Q: The target is a CENP-V/GFA domain-containing protein.

Target sequence: MESIKNGSCLCKEVHYQLEGDFDCFYLCHCSYCQKDTGSAHSANLFSSNSRLKWTKGESYVRTFTLPSTRHVKSFCSKCGSALPSIQNNGELLVIPAGSLDTPITIKPNAHLFTDSRADWDNKLEALDSFTGLPS

Starting minibinder: QEEVELEFEIEVLEGDKEPYFIVVTRPGGPKYILLAVVDEEGRLQILGVFKVSKNSPRYEVIEKEVEEVERDGKRYYRVRARLRKQ

Predicted complex (target, then binder):
Amino acid sequence: MESIKNGSCLCKEVHYQLEGDFDCFYLCHCSYCQKDTGSAHSANLFSSNSRLKWTKGESYVRTFTLPSTRHVKSFCSKCGSALPSIQNNGELLVIPAGSLDTPITIKPNAHLFTDSRADWDNKLEALDSFTGLPS
Amino acid sequence: QEEVELEFEIEVLEGDKEPYFIVVTRPGGPKYILLAVVDEEGRLQILGVFKVSKNSPRYEVIEKEVEEVERDGKRYYRVRARLRKQ
Repeated sequence: MESIKNGSCLCKEVHYQLEGDFDCFYLCHCSYCQKDTGSAHSANLFSSNSRLKWTKGESYVRTFTLPSTRHVKSFCSKCGSALPSIQNNGELLVIPAGSLDTPITIKPNAHLFTDSRADWDNKLEALDSFTGLPS
Repeated sequence: QEEVELEFEIEVLEGDKEPYFIVVTRPGGPKYILLAVVDEEGRLQILGVFKVSKNSPRYEVIEKEVEEVERDGKRYYRVRARLRKQ
């Protein structure tokens, strides 16, 4: 029937469950997303046919809406990591890809607003890559 | 080949110069997720449309009419859009 997905915050004090499917997946480079994440872009999945259930630590979930915008951030008040938010009067669920523990089976649809990307967010694939350090 | 017409309103917000997503439901039909932004000329642009379904196919906007209306001190875009499945 509906697929089940699980996720959590960095400190593991918040857990959630999703019942449903993802409709799309975007990497957004706009200035709000850079500030929200402290990084080059957000990575969000979007769903309008999923139900969100907090299975642990709902009391630690906080939601911020930037005034006069549609930008919403939900996060764990203990560790700050991003968590799913409900938008559009309950009709749209926005899920930070990094908060999911269940493997994501769809690919990002596109990068958005690449004209707004940070100067350092250019040609990153050309940088040196390391698989790790000797232990 | 599949063409769909959507008619809806979106409240105008100052922050809409950054991209946002909305859900539009056809009367008696499926929901669509729209990726939208207001450009620097103040015009509503619809950058992407996905039909809410198991496969969530993408649609392109082939025709769009937008008017601004005001109700109870709030401003809205009233949109009529014709879509084609990609």

A: All structures here are computed, so every effect on binding is a prediction rather than a measurement.

Q: The first step makes E11N, L13I and V52I. Binder Glu11 hydrogen-bonds through its backbone to target Arg70, Leu13 rests against target Thr69 and Arg70, and Val52 against target Asp23 and Asn49. Would you expect a looser hold?

A: Yes, it is predicted to loosen, so the starting design remains the parent. No reliable binding position emerges, leaving the cause unclear.

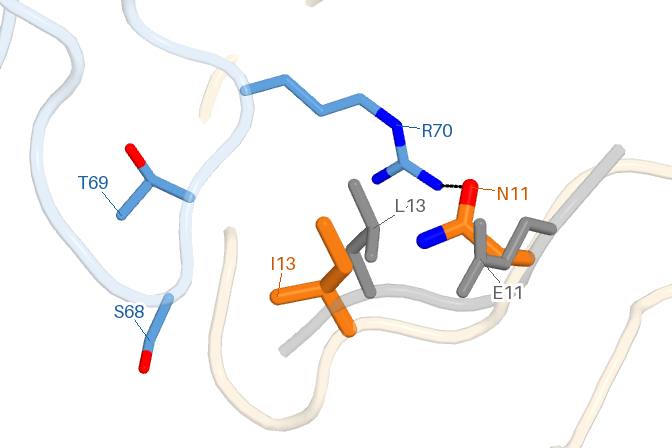
L13I and E11N beside target Ser68, Thr69 and Arg70, with old side chains gray, new ones orange and target residues blue. Throughout, dashed lines are the polar contacts of just the one model drawn; a bond that most other predictions lack is treated as absent in the text.

Q: Next come L13E, G15N and V23N. Binder Gly15 shares a backbone hydrogen bond with target Ser68, and Val23 contacts target Ser48, Glu91 and Leu92. Is affinity expected to increase?

A: No, a large decrease is expected, and the binder's placement is again uncertain. Making two hydrophobic contact residues polar may be costly.

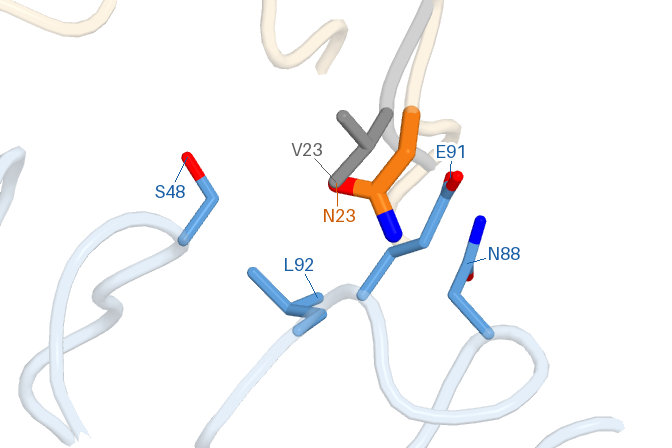
V23N, overlaid on the parent's pose, near target Ser48, Glu91 and Leu92.

Q: Assume F21I and I33L are introduced. Binder Phe21 lies against target Tyr26 and Phe46, and Ile33 against target Asp23 and Leu92. Is binding predicted to drop?

A: No, it is predicted to stay about level, and the parent stays. Binder Ile21 trades target Tyr26 for Leu92 and a backbone bond to Asn88, while Leu33 keeps the old contacts. Binder Leu35 reaches target Tyr26, perhaps compensating.

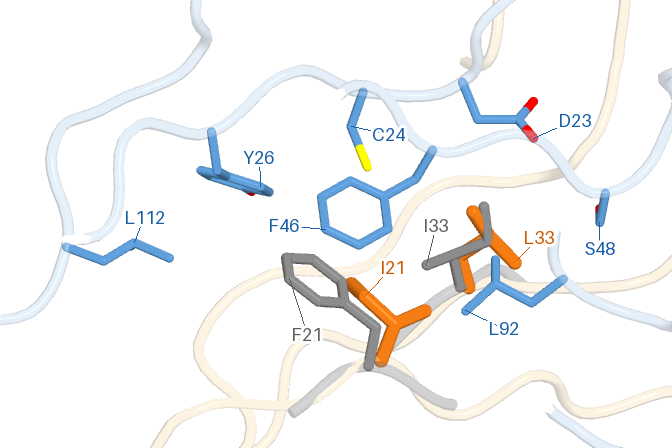
F21I and I33L near target Asp23, Tyr26, Phe46 and Leu92.

Q: Binder Ile10 only grazes target Arg70, while binder Tyr32 and Gly48 have no lasting contact. With I10V, Y32F and G48D, would the binder hold more firmly?

A: Yes, more firmly in the model, and this becomes the parent. Binder Val10 and Phe32 add no contacts, but Asp48 hydrogen-bonds to target Tyr26, and binder Phe21 gains target Cys24, Asn88 and Leu92. An aspartate suits a tyrosine hydroxyl, though no mutation is isolated.

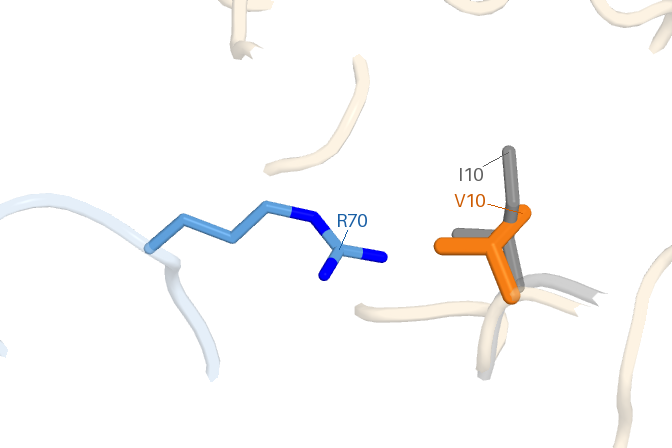
I10V beside target Arg70.

Q: Binder Asp16 forms a salt bridge with target Arg70, Ser56 hydrogen-bonds to target Asp23, and Tyr77 makes no stable contact. Do D16E, S56N and Y77R enhance predicted binding?

A: No, they reduce it and are discarded. Binder Glu16 loses the salt bridge, Asn56 bonds to target Asp23's backbone, and Arg77 stays clear. The longer acid may be poorly placed despite its unchanged charge.

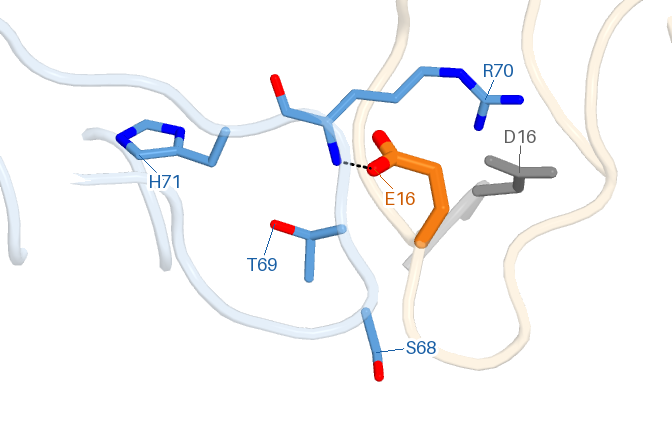
D16E near target Thr69, Arg70 and His71.

Q: Take E11P, F50L and K54Y. Binder Glu11 has its backbone bond, Phe50 covers target Cys24, Tyr26 and Asn109, and Lys54 brushes target Asp21. Is this variant predicted to bind worse than the parent?

A: Yes, worse. Binder Pro11 preserves the bond, but Leu50 retains only target Cys24, and Tyr54 finds no partner. Leucine probably covers this patch less well than a flat ring.

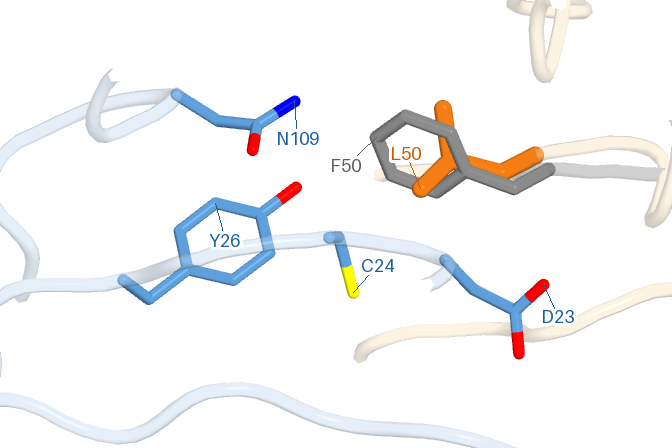
F50L near target Cys24, Tyr26 and Asn109.

Q: Would you expect F21I with S56D to loosen the hold? Binder Phe21 now spans target Cys24, Tyr26, Phe46 and Leu92, and Ser56 bonds to target Asp23.

A: Yes, a looser hold is predicted. Binder Ile21 gives up target Cys24 and Tyr26, and Asp56 sits near negatively charged target Asp23. Repulsion is the likelier culprit, since F21I was tolerated earlier.

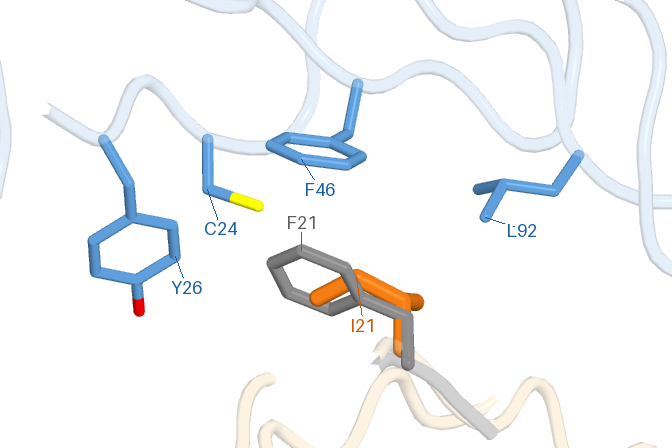
F21I among target Cys24, Tyr26, Phe46 and Leu92.

Q: Are E18D and F21A expected to raise affinity? Binder Glu18 touches target Cys30 and Tyr32 and hydrogen-bonds to His71, while binder Phe21 has the contacts just described.

A: No, a decrease is expected. Binder Asp18 loses the hydrogen bond, and Ala21 reaches only target Phe46. Both side chains may be too short.

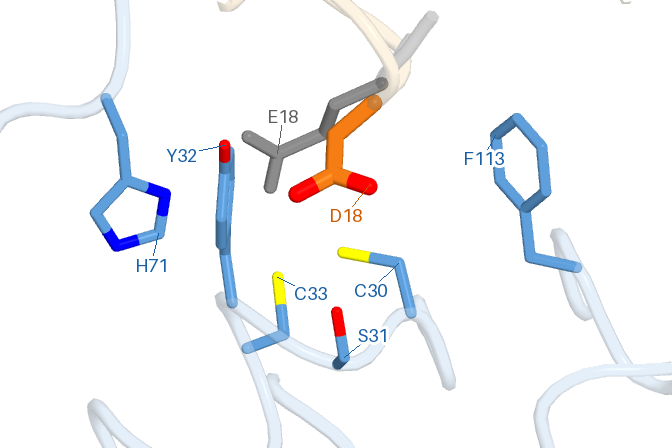
E18D near target Cys30, Tyr32 and His71.

Q: Suppose V10A, E18K and K31Q go in. Binder Val10 skims target Arg70, Glu18 bonds to target His71, and Lys31 skims target Ser48. Does predicted binding drop?

A: Yes, sharply. Yet binder Lys18 keeps that bond and adds target Phe113, while Ala10 and Gln31 remain marginal. The contacts do not explain the loss. Charge reversal or a less stable binder fold might.

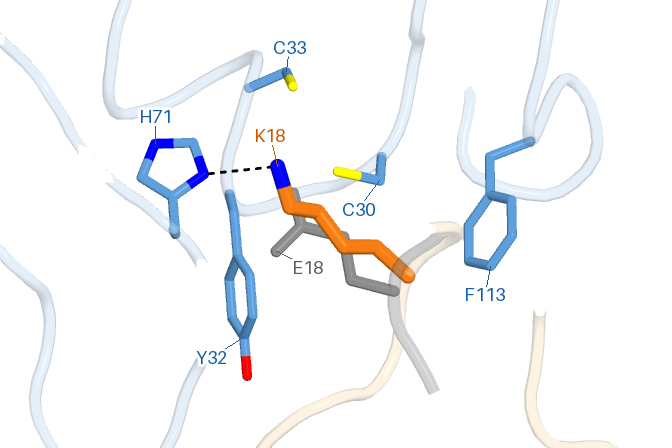
E18K near target Cys30, Tyr32, His71 and Phe113.

Q: Binder Gly15 offers only its backbone bond to target Ser68, and Tyr77 still has no partner. Would G15D and Y77R give a firmer grip?

A: Yes, a firmer grip is predicted, and both carry forward. Binder Asp15 keeps the backbone bond, hydrogen-bonds to target Tyr32 and nestles against it and Thr69. Binder Glu14 also bonds to target Ser68. Arg77 on the binder makes no contact, so the aspartate is the likelier contributor.

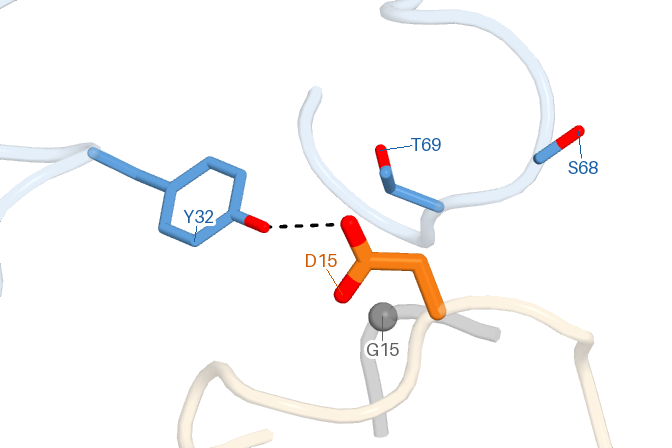
G15D beside target Tyr32, Ser68 and Thr69.

Q: Binder Ile33 now touches target Asp23 and Ser48, and Phe50 touches target Cys24 and Tyr26. Do I33L and F50Y enhance binding in the model?

A: No, predicted binding is essentially unaltered, so the parent stays. Binder Leu33 swaps target Ser48 for Leu92, and Tyr50 hydrogen-bonds to target Tyr26 and Asn109. Lost packing elsewhere, including binder Val23 against target Leu92, may offset those bonds.

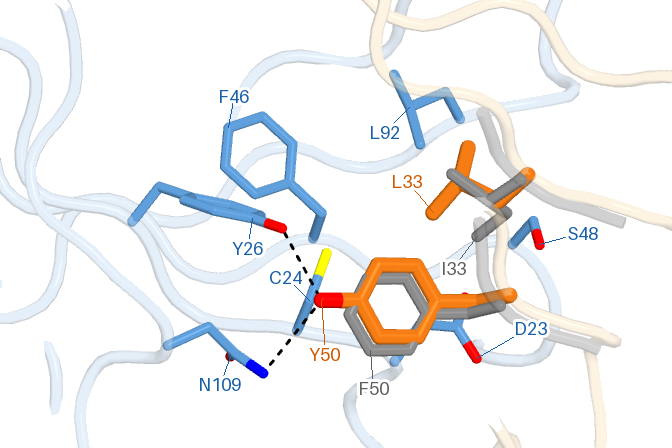
F50Y and I33L near target Asp23, Tyr26, Leu92 and Asn109.

Q: Consider F21I, G28D and I33L. Binder Phe21 and Ile33 sit as last described, and Gly28 lies in a loop without lasting target contact. Is predicted binding worse than the parent's?

A: No, it is better, making this the parent. Binder Ile21 keeps target Phe46 and Leu92, Leu33 keeps target Asp23, and Asp28 touches nothing consistently. Binder Lys17 gains target Tyr32, but the contacts hardly explain the improvement. F21I with I33L was neutral earlier, so G28D or the changed background may matter.

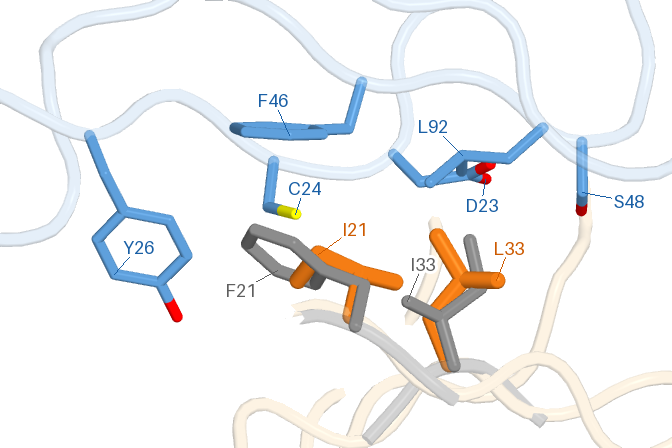
F21I and I33L near target Asp23, Phe46 and Leu92.

Q: Would you expect D15N, E18D and L35Q to weaken the hold? Binder Asp15 and Glu18 bond to target Tyr32 and His71 respectively, and Leu35 lies against target Tyr26 and Leu112.

A: Yes, the predicted hold is far weaker. Binder Asn15 retains only its backbone bond, and Asp18 loses target Cys30 but still bonds to His71. Binder Gln35 keeps its neighbors, though an amide probably suits that hydrophobic surface poorly.

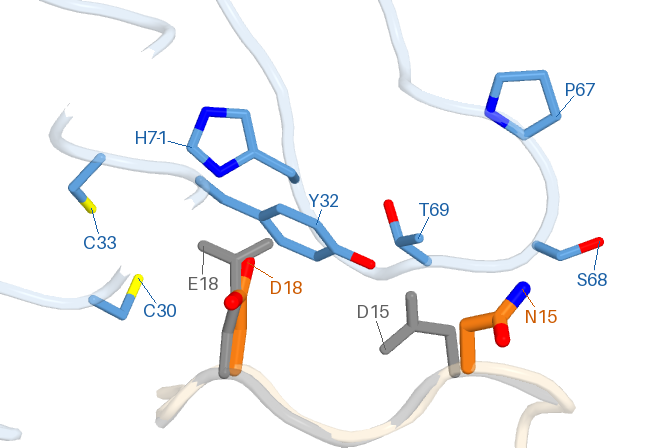
E18D and D15N near target Cys30, Tyr32, Ser68 and His71.

Q: Binder Glu14 bonds to target Ser68, Tyr20 leans on target Arg70, and Ile21 on target Phe46 and Leu92. Should E14D, Y20M and I21V increase affinity?

A: No, a decrease is expected. Binder Asp14 loses its bond, while Met20 and Val21 keep their partners, and Val21 adds a backbone bond to target Asn88. Shorter reach, or losing an aromatic face against arginine, could be responsible.

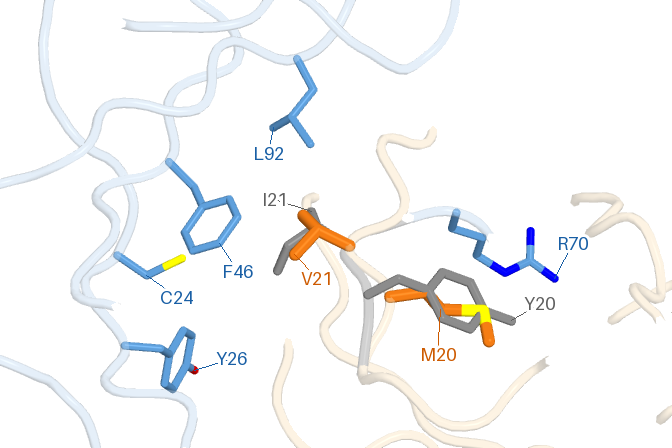
I21V and Y20M near target Phe46, Arg70 and Leu92.

Q: Assume D15S, P19R and L33G. Binder Asp15 bonds to target Tyr32 and Ser68, Pro19 tucks against target Cys28, Leu112 and Phe113, and Leu33 meets target Asp23. Is binding predicted to fall?

A: Yes, steeply, and the binder shifts position. Its Ser15 loses the hydrogen bonds, Gly33 loses contact, and Arg19 turns toward target Arg70 and His71. A long, charged residue probably fits proline's hydrophobic site badly.

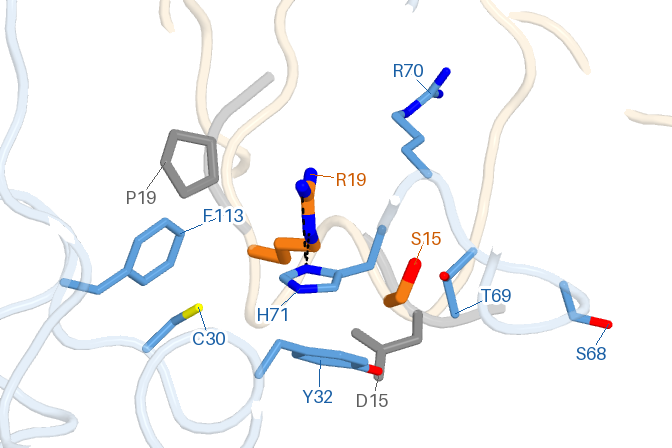
P19R and D15S near target Tyr32, Arg70 and His71, with the old binder overlaid on the new pose.

Q: With L13D, P19F and Y20E, would the binder hold more firmly? Binder Leu13 and Tyr20 both contact target Arg70, and Pro19 occupies that hydrophobic site.

A: No, much less firmly in the model. Binder Phe19 adds target Phe46 and Glu20 forms a salt bridge with target Arg70, but Asp13 loses most of its contact. Binder Glu11, Glu14 and Asp15 also lose hydrogen bonds, suggesting a disturbed loop.

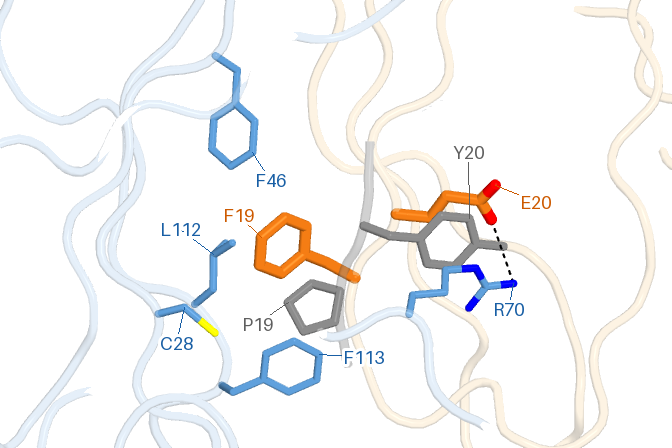
P19F and Y20E near target Cys28, Phe46, Arg70 and Phe113.

Q: Do L13I, I21V and V52I enhance predicted binding? Binder Leu13 contacts target Thr69 and Arg70, Ile21 target Phe46 and Leu92, and Val52 target Asp23 and Asn49.

A: No, they greatly reduce it. Binder Ile13 and Val21 keep their partners, but Ile52 only grazes the target, and binder Arg77 approaches like-charged target Arg70. L13I and V52I also shared the first step's loss, suggesting that shape matters at one or both positions.

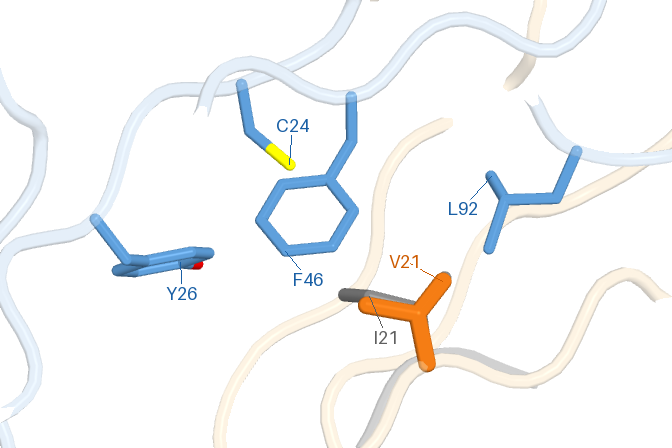
I21V among target Cys24, Tyr26, Phe46 and Leu92.

Q: Which design comes out best?

A: The one from the twelfth step, carrying I10V, G15D, F21I, G28D, Y32F, I33L, G48D and Y77R. It is predicted to bind far better than the start, with a confidently modeled interface.

Final sequence: QEEVELEFEVEVLEDDKEPYIIVVTRPDGPKFLLLAVVDEEGRLQILDVFKVSKNSPRYEVIEKEVEEVERDGKRYRRVRARLRKQ

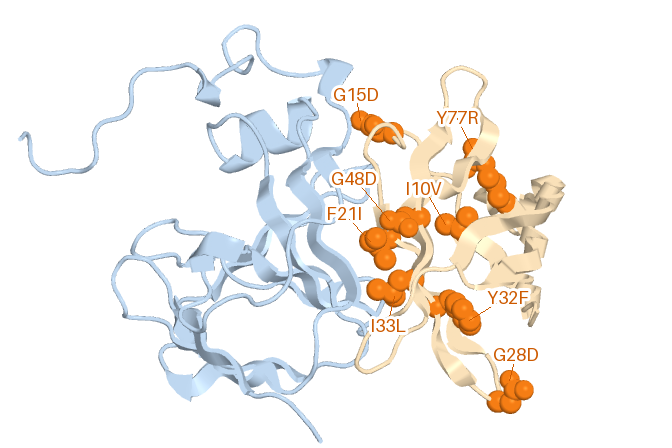
The final complex, with the target pale blue, the binder pale orange and side chains that differ from the start as orange spheres.

Q: What does this target want from a binder?

A: Mutations came in groups, so individual preferences are inferences. The predictions favor a binder loop with precisely placed acids: Glu14 for target Ser68, Asp15 for target Tyr32, Asp16 for target Arg70 and Glu18 for target His71. Binder Leu13 and Tyr20 add packing against target Arg70, and compact Pro19 sits against target Cys28, Leu112 and Phe113.

Along the binder's strands, they favor hydrophobic residues: isoleucine or phenylalanine at 21 for target Phe46 and Leu92, Val23 for target Leu92, isoleucine or leucine at 33, Leu35 for target Tyr26 and Leu112, Val37 for target Phe113, and an aromatic ring at 50 by target Cys24. Binder Asp48 supplies a hydrogen bond to target Tyr26, while Val52 and Ser56 suit target Asp23.

The predictions disfavor changing the length or charge of the loop's acids, replacing Leu13 or Pro19, making the hydrophobic contacts tiny or polar, and placing an acid at binder position 56 beside target Asp23.